# Changing a minibinder against Rab9 effector protein with kelch motifs

A tryptophan in a target loop marked this site, lying beside a hydrophobic patch of strands. The target was Rab9 effector protein with kelch motifs from Eleutherodactylus coqui, possibly a single domain of it. Every structure and outcome here came from a prediction model, and nothing was measured.

Target sequence: MTWEQLRTKGEPPPPCAAHSLVCWKNFIYIFGGMTETGPISTMYRFDTEEHLWAQMKFESPSPPSRLDHSMCLVPWKIRADASAEDHKSVPICLIFGGMDTAGELFNDCYVTALQE

Starting binder, 71 residues: PELYVLSLFAGETLIDEAVADSDDRAFEALNEMLERIVREGRNVLPQVVATDESGRPPRDRPSVAELLARN

At the start, both binder helices touched target W76. Between them, a binder loop set L45 among hydrophobic side chains, and a short binder strand paired with the backbone of target C109 and V111. Each step changed the incumbent, meaning the best binder so far.

## Step 1: V to I at position 38, V to R at position 44

With V to I at position 38 and V to R at position 44, the design scored level with the incumbent and was set aside. Binder I38 kept target I78 and also reached V90 and I92. Binder R44 lost the packing on target S60 but retained the backbone hydrogen bond to T112, which needs no particular side chain.

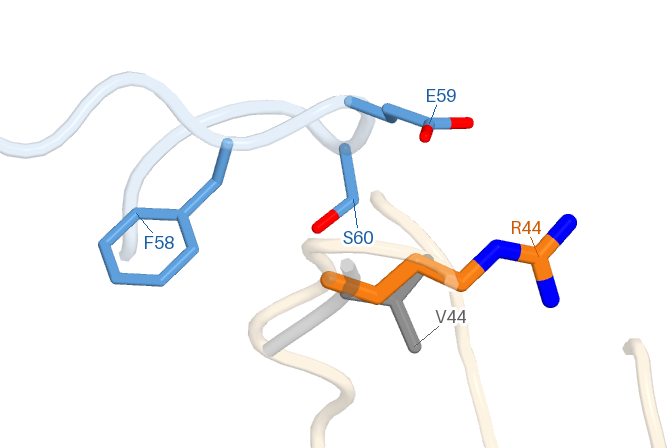
V to R at position 44 near target F58, E59 and S60, with the old side chain gray, the new one orange and target residues blue. In every panel, a dashed line is a polar contact in that particular model; the text goes by what most predictions agree on, which may be fewer bonds.

## Step 2: E to K at position 35, A to E at position 65

Pairing E to K at position 35 with A to E at position 65 left predicted binding about the same, so the incumbent stayed. The lysine gave up a salt bridge to target R79 but lay against W76 as well as I78, while binder E65 added target L94 to F96. The salt bridge appeared dispensable, unless the new packing compensated.

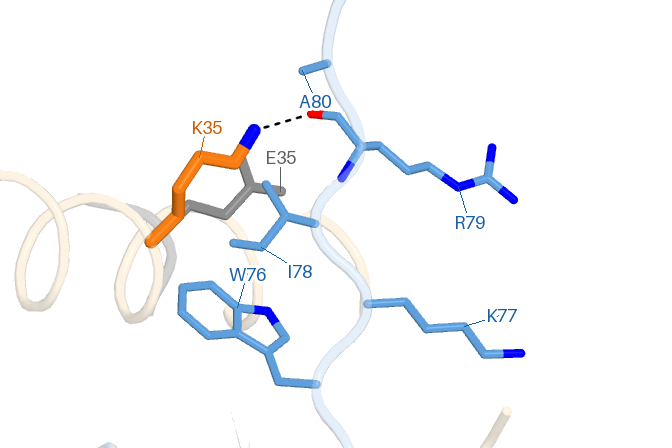
E to K at position 35 beside target W76, I78 and R79.

## Step 3: L to I at position 34, R to I at position 39

L to I at position 34 plus R to I at position 39 tied in silico, and neither was kept. Binder I34 held target W76 and I92 but lost V111, and I39 let go of target A80 and D81. Those contacts seemed individually expendable.

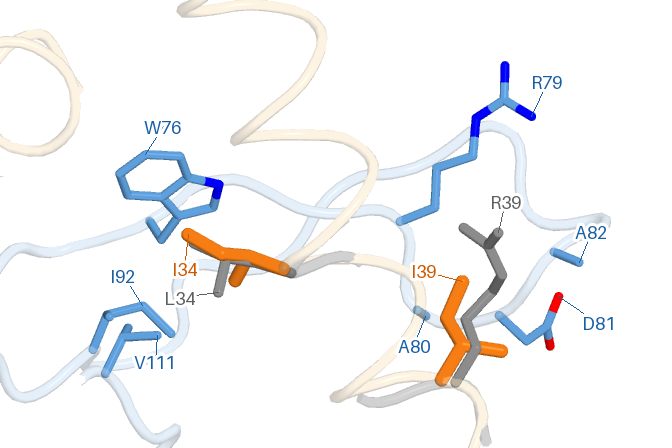
L to I at position 34 and R to I at position 39, with target W76, A80, D81, I92 and V111.

## Step 4: A to I at position 69

A to I at position 69 made no real difference by the score and was dropped. The alanine had only grazed target V74, whereas isoleucine reached C72, L94 and F96. Binder N31 and E35 lost their polar links to target W76 and R79, possibly offsetting the extra hydrophobic contact.

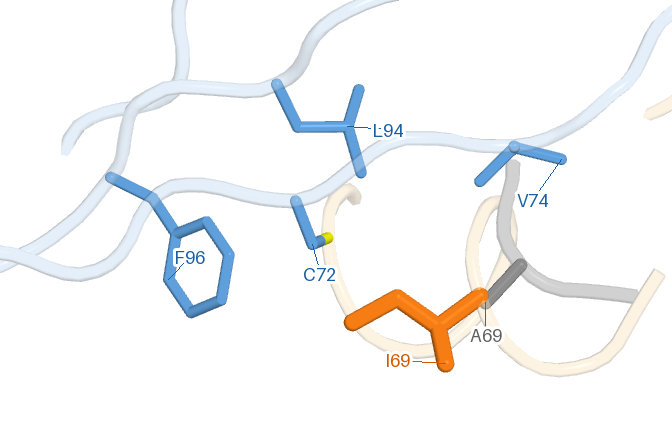
A to I at position 69 among target C72, V74, L94 and F96.

## Step 5: Q to M at position 47, L to Y at position 68

The design with Q to M at position 47 and L to Y at position 68 was predicted to bind worse and was discarded. Methionine rested on target Y110 as glutamine had. Tyrosine kept target L94 but exchanged W76 for V74 and I92, and binder L34 also left the tryptophan. The bulkier ring may have disturbed helix packing, though neither change was tested alone.

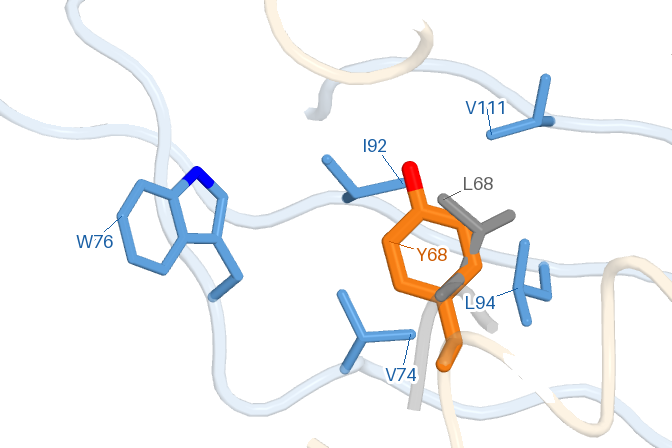
L to Y at position 68 with target V74, W76, I92 and L94.

## Step 6: R to Q at position 39, A to V at position 69

R to Q at position 39 with A to V at position 69 matched the incumbent without replacing it. Glutamine retained target D81 and lost A80. Valine only brushed target C72 and L94, adding little packing.

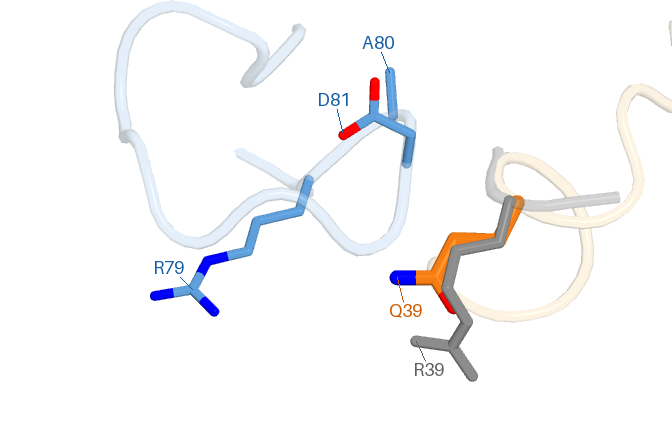
R to Q at position 39 near target R79, A80 and D81.

## Step 7: R to Q at position 39, V to A at position 48

Combining R to Q at position 39 with V to A at position 48 was neutral in the model, and the incumbent remained. Glutamine traded packing on target A80 and D81 for a hydrogen bond to the R79 backbone. Alanine preserved both the backbone pairing with target C109 and the contact with V111, suggesting that a small side chain sufficed.

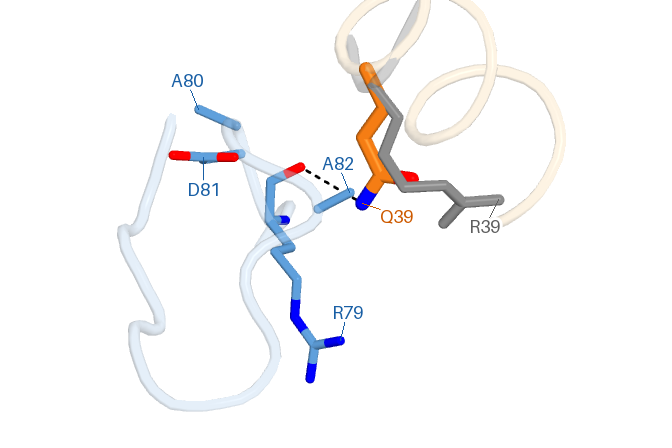
R to Q at position 39 alongside target R79 through A82.

## Step 8: R to Q at position 39

Alone, R to Q at position 39 scored about the same and was not adopted. Glutamine touched target D81 and hydrogen-bonded to the R79 backbone. With isoleucine also tolerated earlier, this position evidently needed no positive charge.

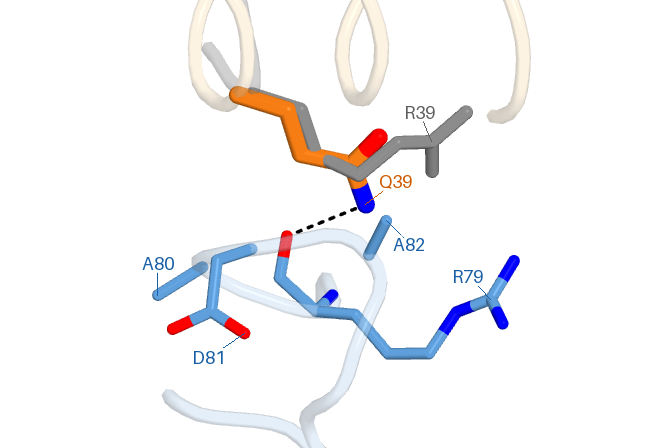
R to Q at position 39 with target R79, A80, D81 and A82.

## Step 9: L to S at position 45, V to E at position 48

L to S at position 45 together with V to E at position 48 made the design far less likely to bind, by the model, and both were rejected. Leucine had nestled among target F58, P63, I95, Y110, V111 and T112, and valine had touched V111. The variant could not be placed reliably, so its contacts were unknown. Serine probably left the pocket unfilled, and glutamate may have brought charge against a nonpolar surface, but their effects were not separated.

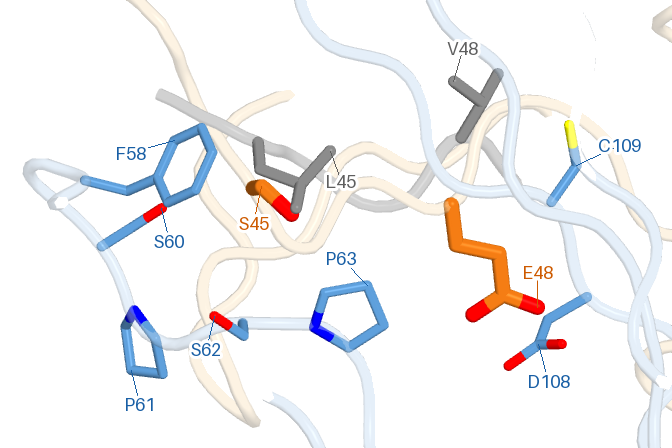
L to S at position 45 and V to E at position 48, with target F58, S60, P63 and C109.

## Step 10: L to H at position 34, Q to E at position 47

Carrying L to H at position 34 and Q to E at position 47, the design underperformed severely in silico, leaving the incumbent in place. Leucine had contacted target W76, I92 and V111, and glutamine had lain on Y110. No trustworthy arrangement emerged for the variant. Histidine's polarity, glutamate's charge or both may have suited this largely hydrophobic surface poorly.

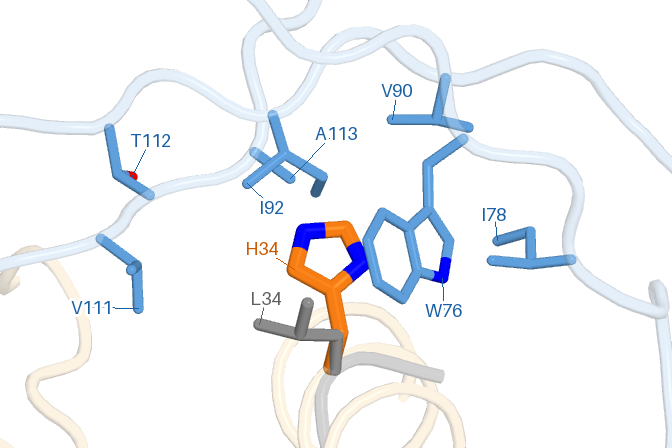
L to H at position 34, overlaid on the earlier design's pose, near target W76, I92 and V111.

## Step 11: A to L at position 10

A to L at position 10 hardly moved the prediction and was not retained. Leucine settled against target S60, where alanine had skimmed S60 and P61. Polar contacts appeared elsewhere while some packing disappeared, with no net benefit.

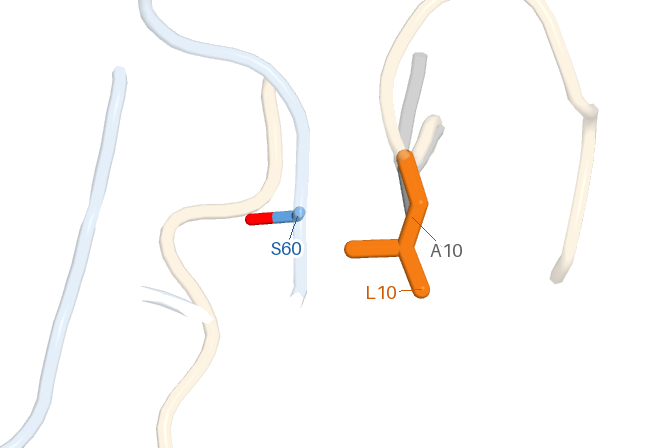
A to L at position 10 beside target S60.

## Step 12: L to F at position 45, P to V at position 46

With L to F at position 45 and P to V at position 46, the design was predicted to bind better and became the incumbent. Phenylalanine kept most of leucine's neighbours, gaining target S62 and losing V111. Valine maintained the backbone hydrogen bond to target V111 without proline's packing there. The aromatic ring may have filled the pocket better, and valine generally suits strands better than proline, but neither change could be credited alone.

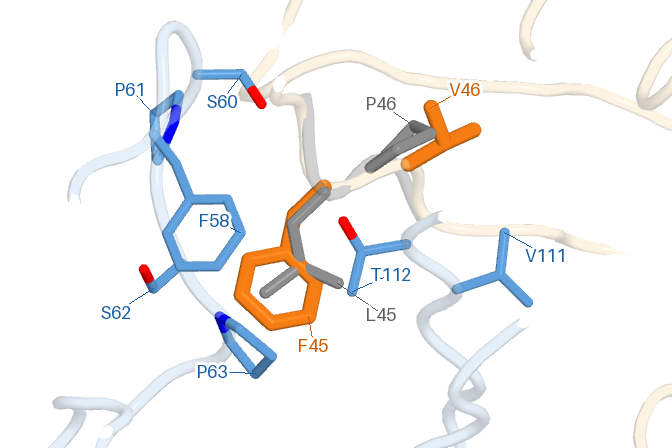
L to F at position 45 and P to V at position 46, with target F58, S62, P63 and V111.

## Step 13: N to R at position 31

N to R at position 31 proved superior by the score and was carried forward. Asparagine had both packed against and hydrogen-bonded to target W76. Arginine kept the packing and bonded instead to the target K77 backbone. Its length plausibly let it cover the ring while reaching further, and binder L34, E35 and V38 gained contacts too.

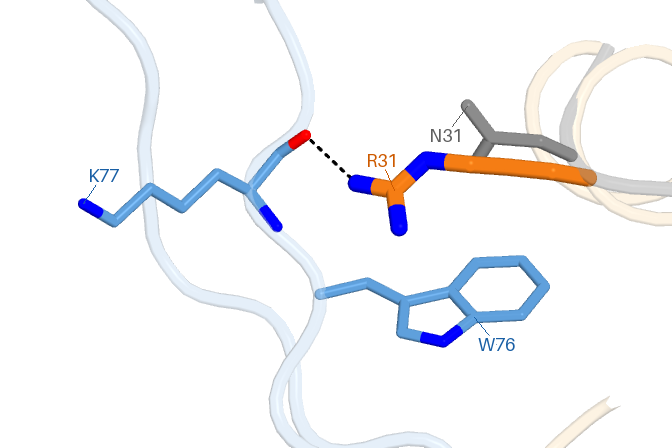
N to R at position 31 beside target W76 and K77.

## Step 14: F to Y at position 45

F to Y at position 45 performed on a par with the incumbent, so phenylalanine stayed. Tyrosine reached target M43, lost I95 and Y110, and kept the other contacts. The pocket apparently accepted either ring.

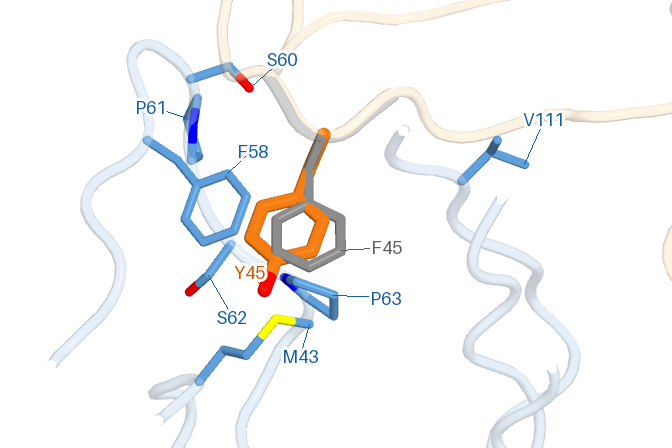
F to Y at position 45 among target M43, F58, S62 and P63.

## Step 15: E to R at position 35, A to Q at position 69

E to R at position 35 with A to Q at position 69 outperformed the incumbent in silico, and both were kept. Arginine retained target I78 but lost W76, while glutamine moved beyond alanine's faint V74 contact to pack against target C72 and L94. Binder R31 lost its bond to target K77, so that bond seemed inessential. The contacts did not fully explain the gain, since earlier designs with lysine at 35 or isoleucine at 69 had only tied.

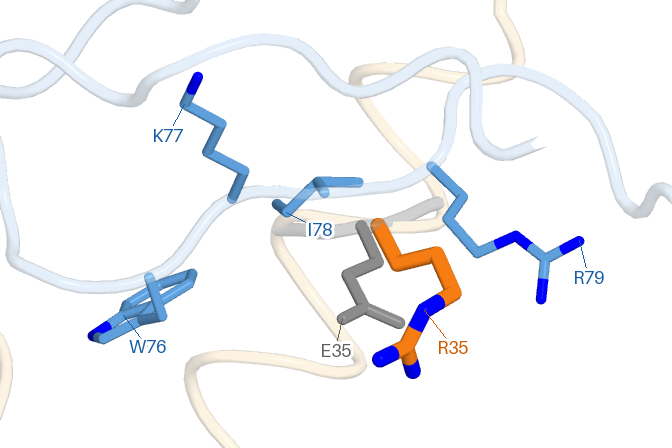
E to R at position 35 near target W76, I78 and R79.

## Step 16: R to Q at position 42

R to Q at position 42 left predicted binding essentially unchanged, and the incumbent stood. Arginine had leaned on target E59, whereas glutamine scarcely reached E59 and Q115, suggesting a peripheral role.

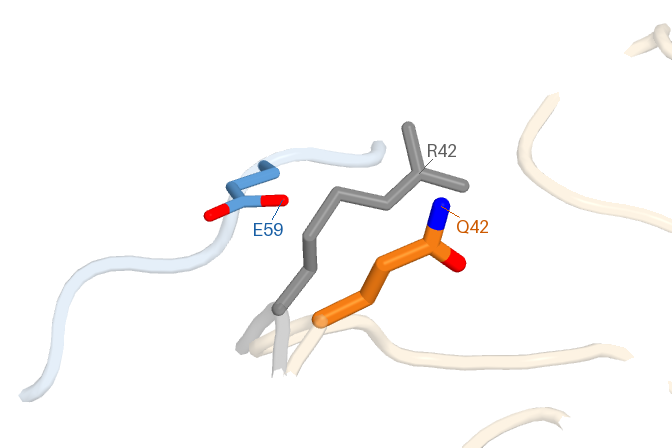
R to Q at position 42 beside target E59.

## The final design and what the target wants

The best design came from step 15 and was predicted to bind far better than the start, with a confidently modelled interface. It carried R31, R35, F45, V46 and Q69.

Final sequence: PELYVLSLFAGETLIDEAVADSDDRAFEALREMLRRIVREGRNVFVQVVATDESGRPPRDRPSVAELLQRN

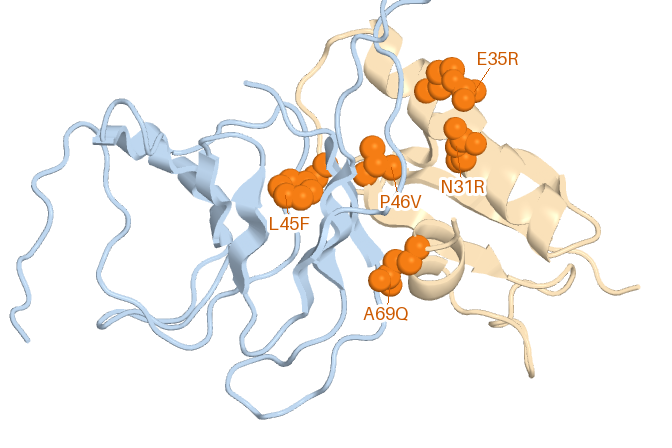
The final complex, with the target pale blue, the binder pale orange and side chains differing from the start as orange spheres.

The predictions favored a large hydrophobic residue at binder position 45, with phenylalanine or tyrosine fitting against target F58 and P63. Around it, binder N43, V44, V46 and V48 supplied backbone hydrogen bonds to target E59, T112, V111 and C109, respectively.

On the helices, the favored design surrounded target W76 with binder F27, a long arginine at 31 and leucine at 68, and kept aliphatic side chains at 34 and 38. Binder R35 and Q69 were favored as a pair, while positions 10, 39 and 42 tolerated the substitutions tried.

On the evidence of paired changes, the predictions argued against small polar or charged residues at 45 and 48, histidine at 34 with glutamate at 47, and tyrosine at 68 with methionine at 47. Extra contacts alone often brought no predicted gain.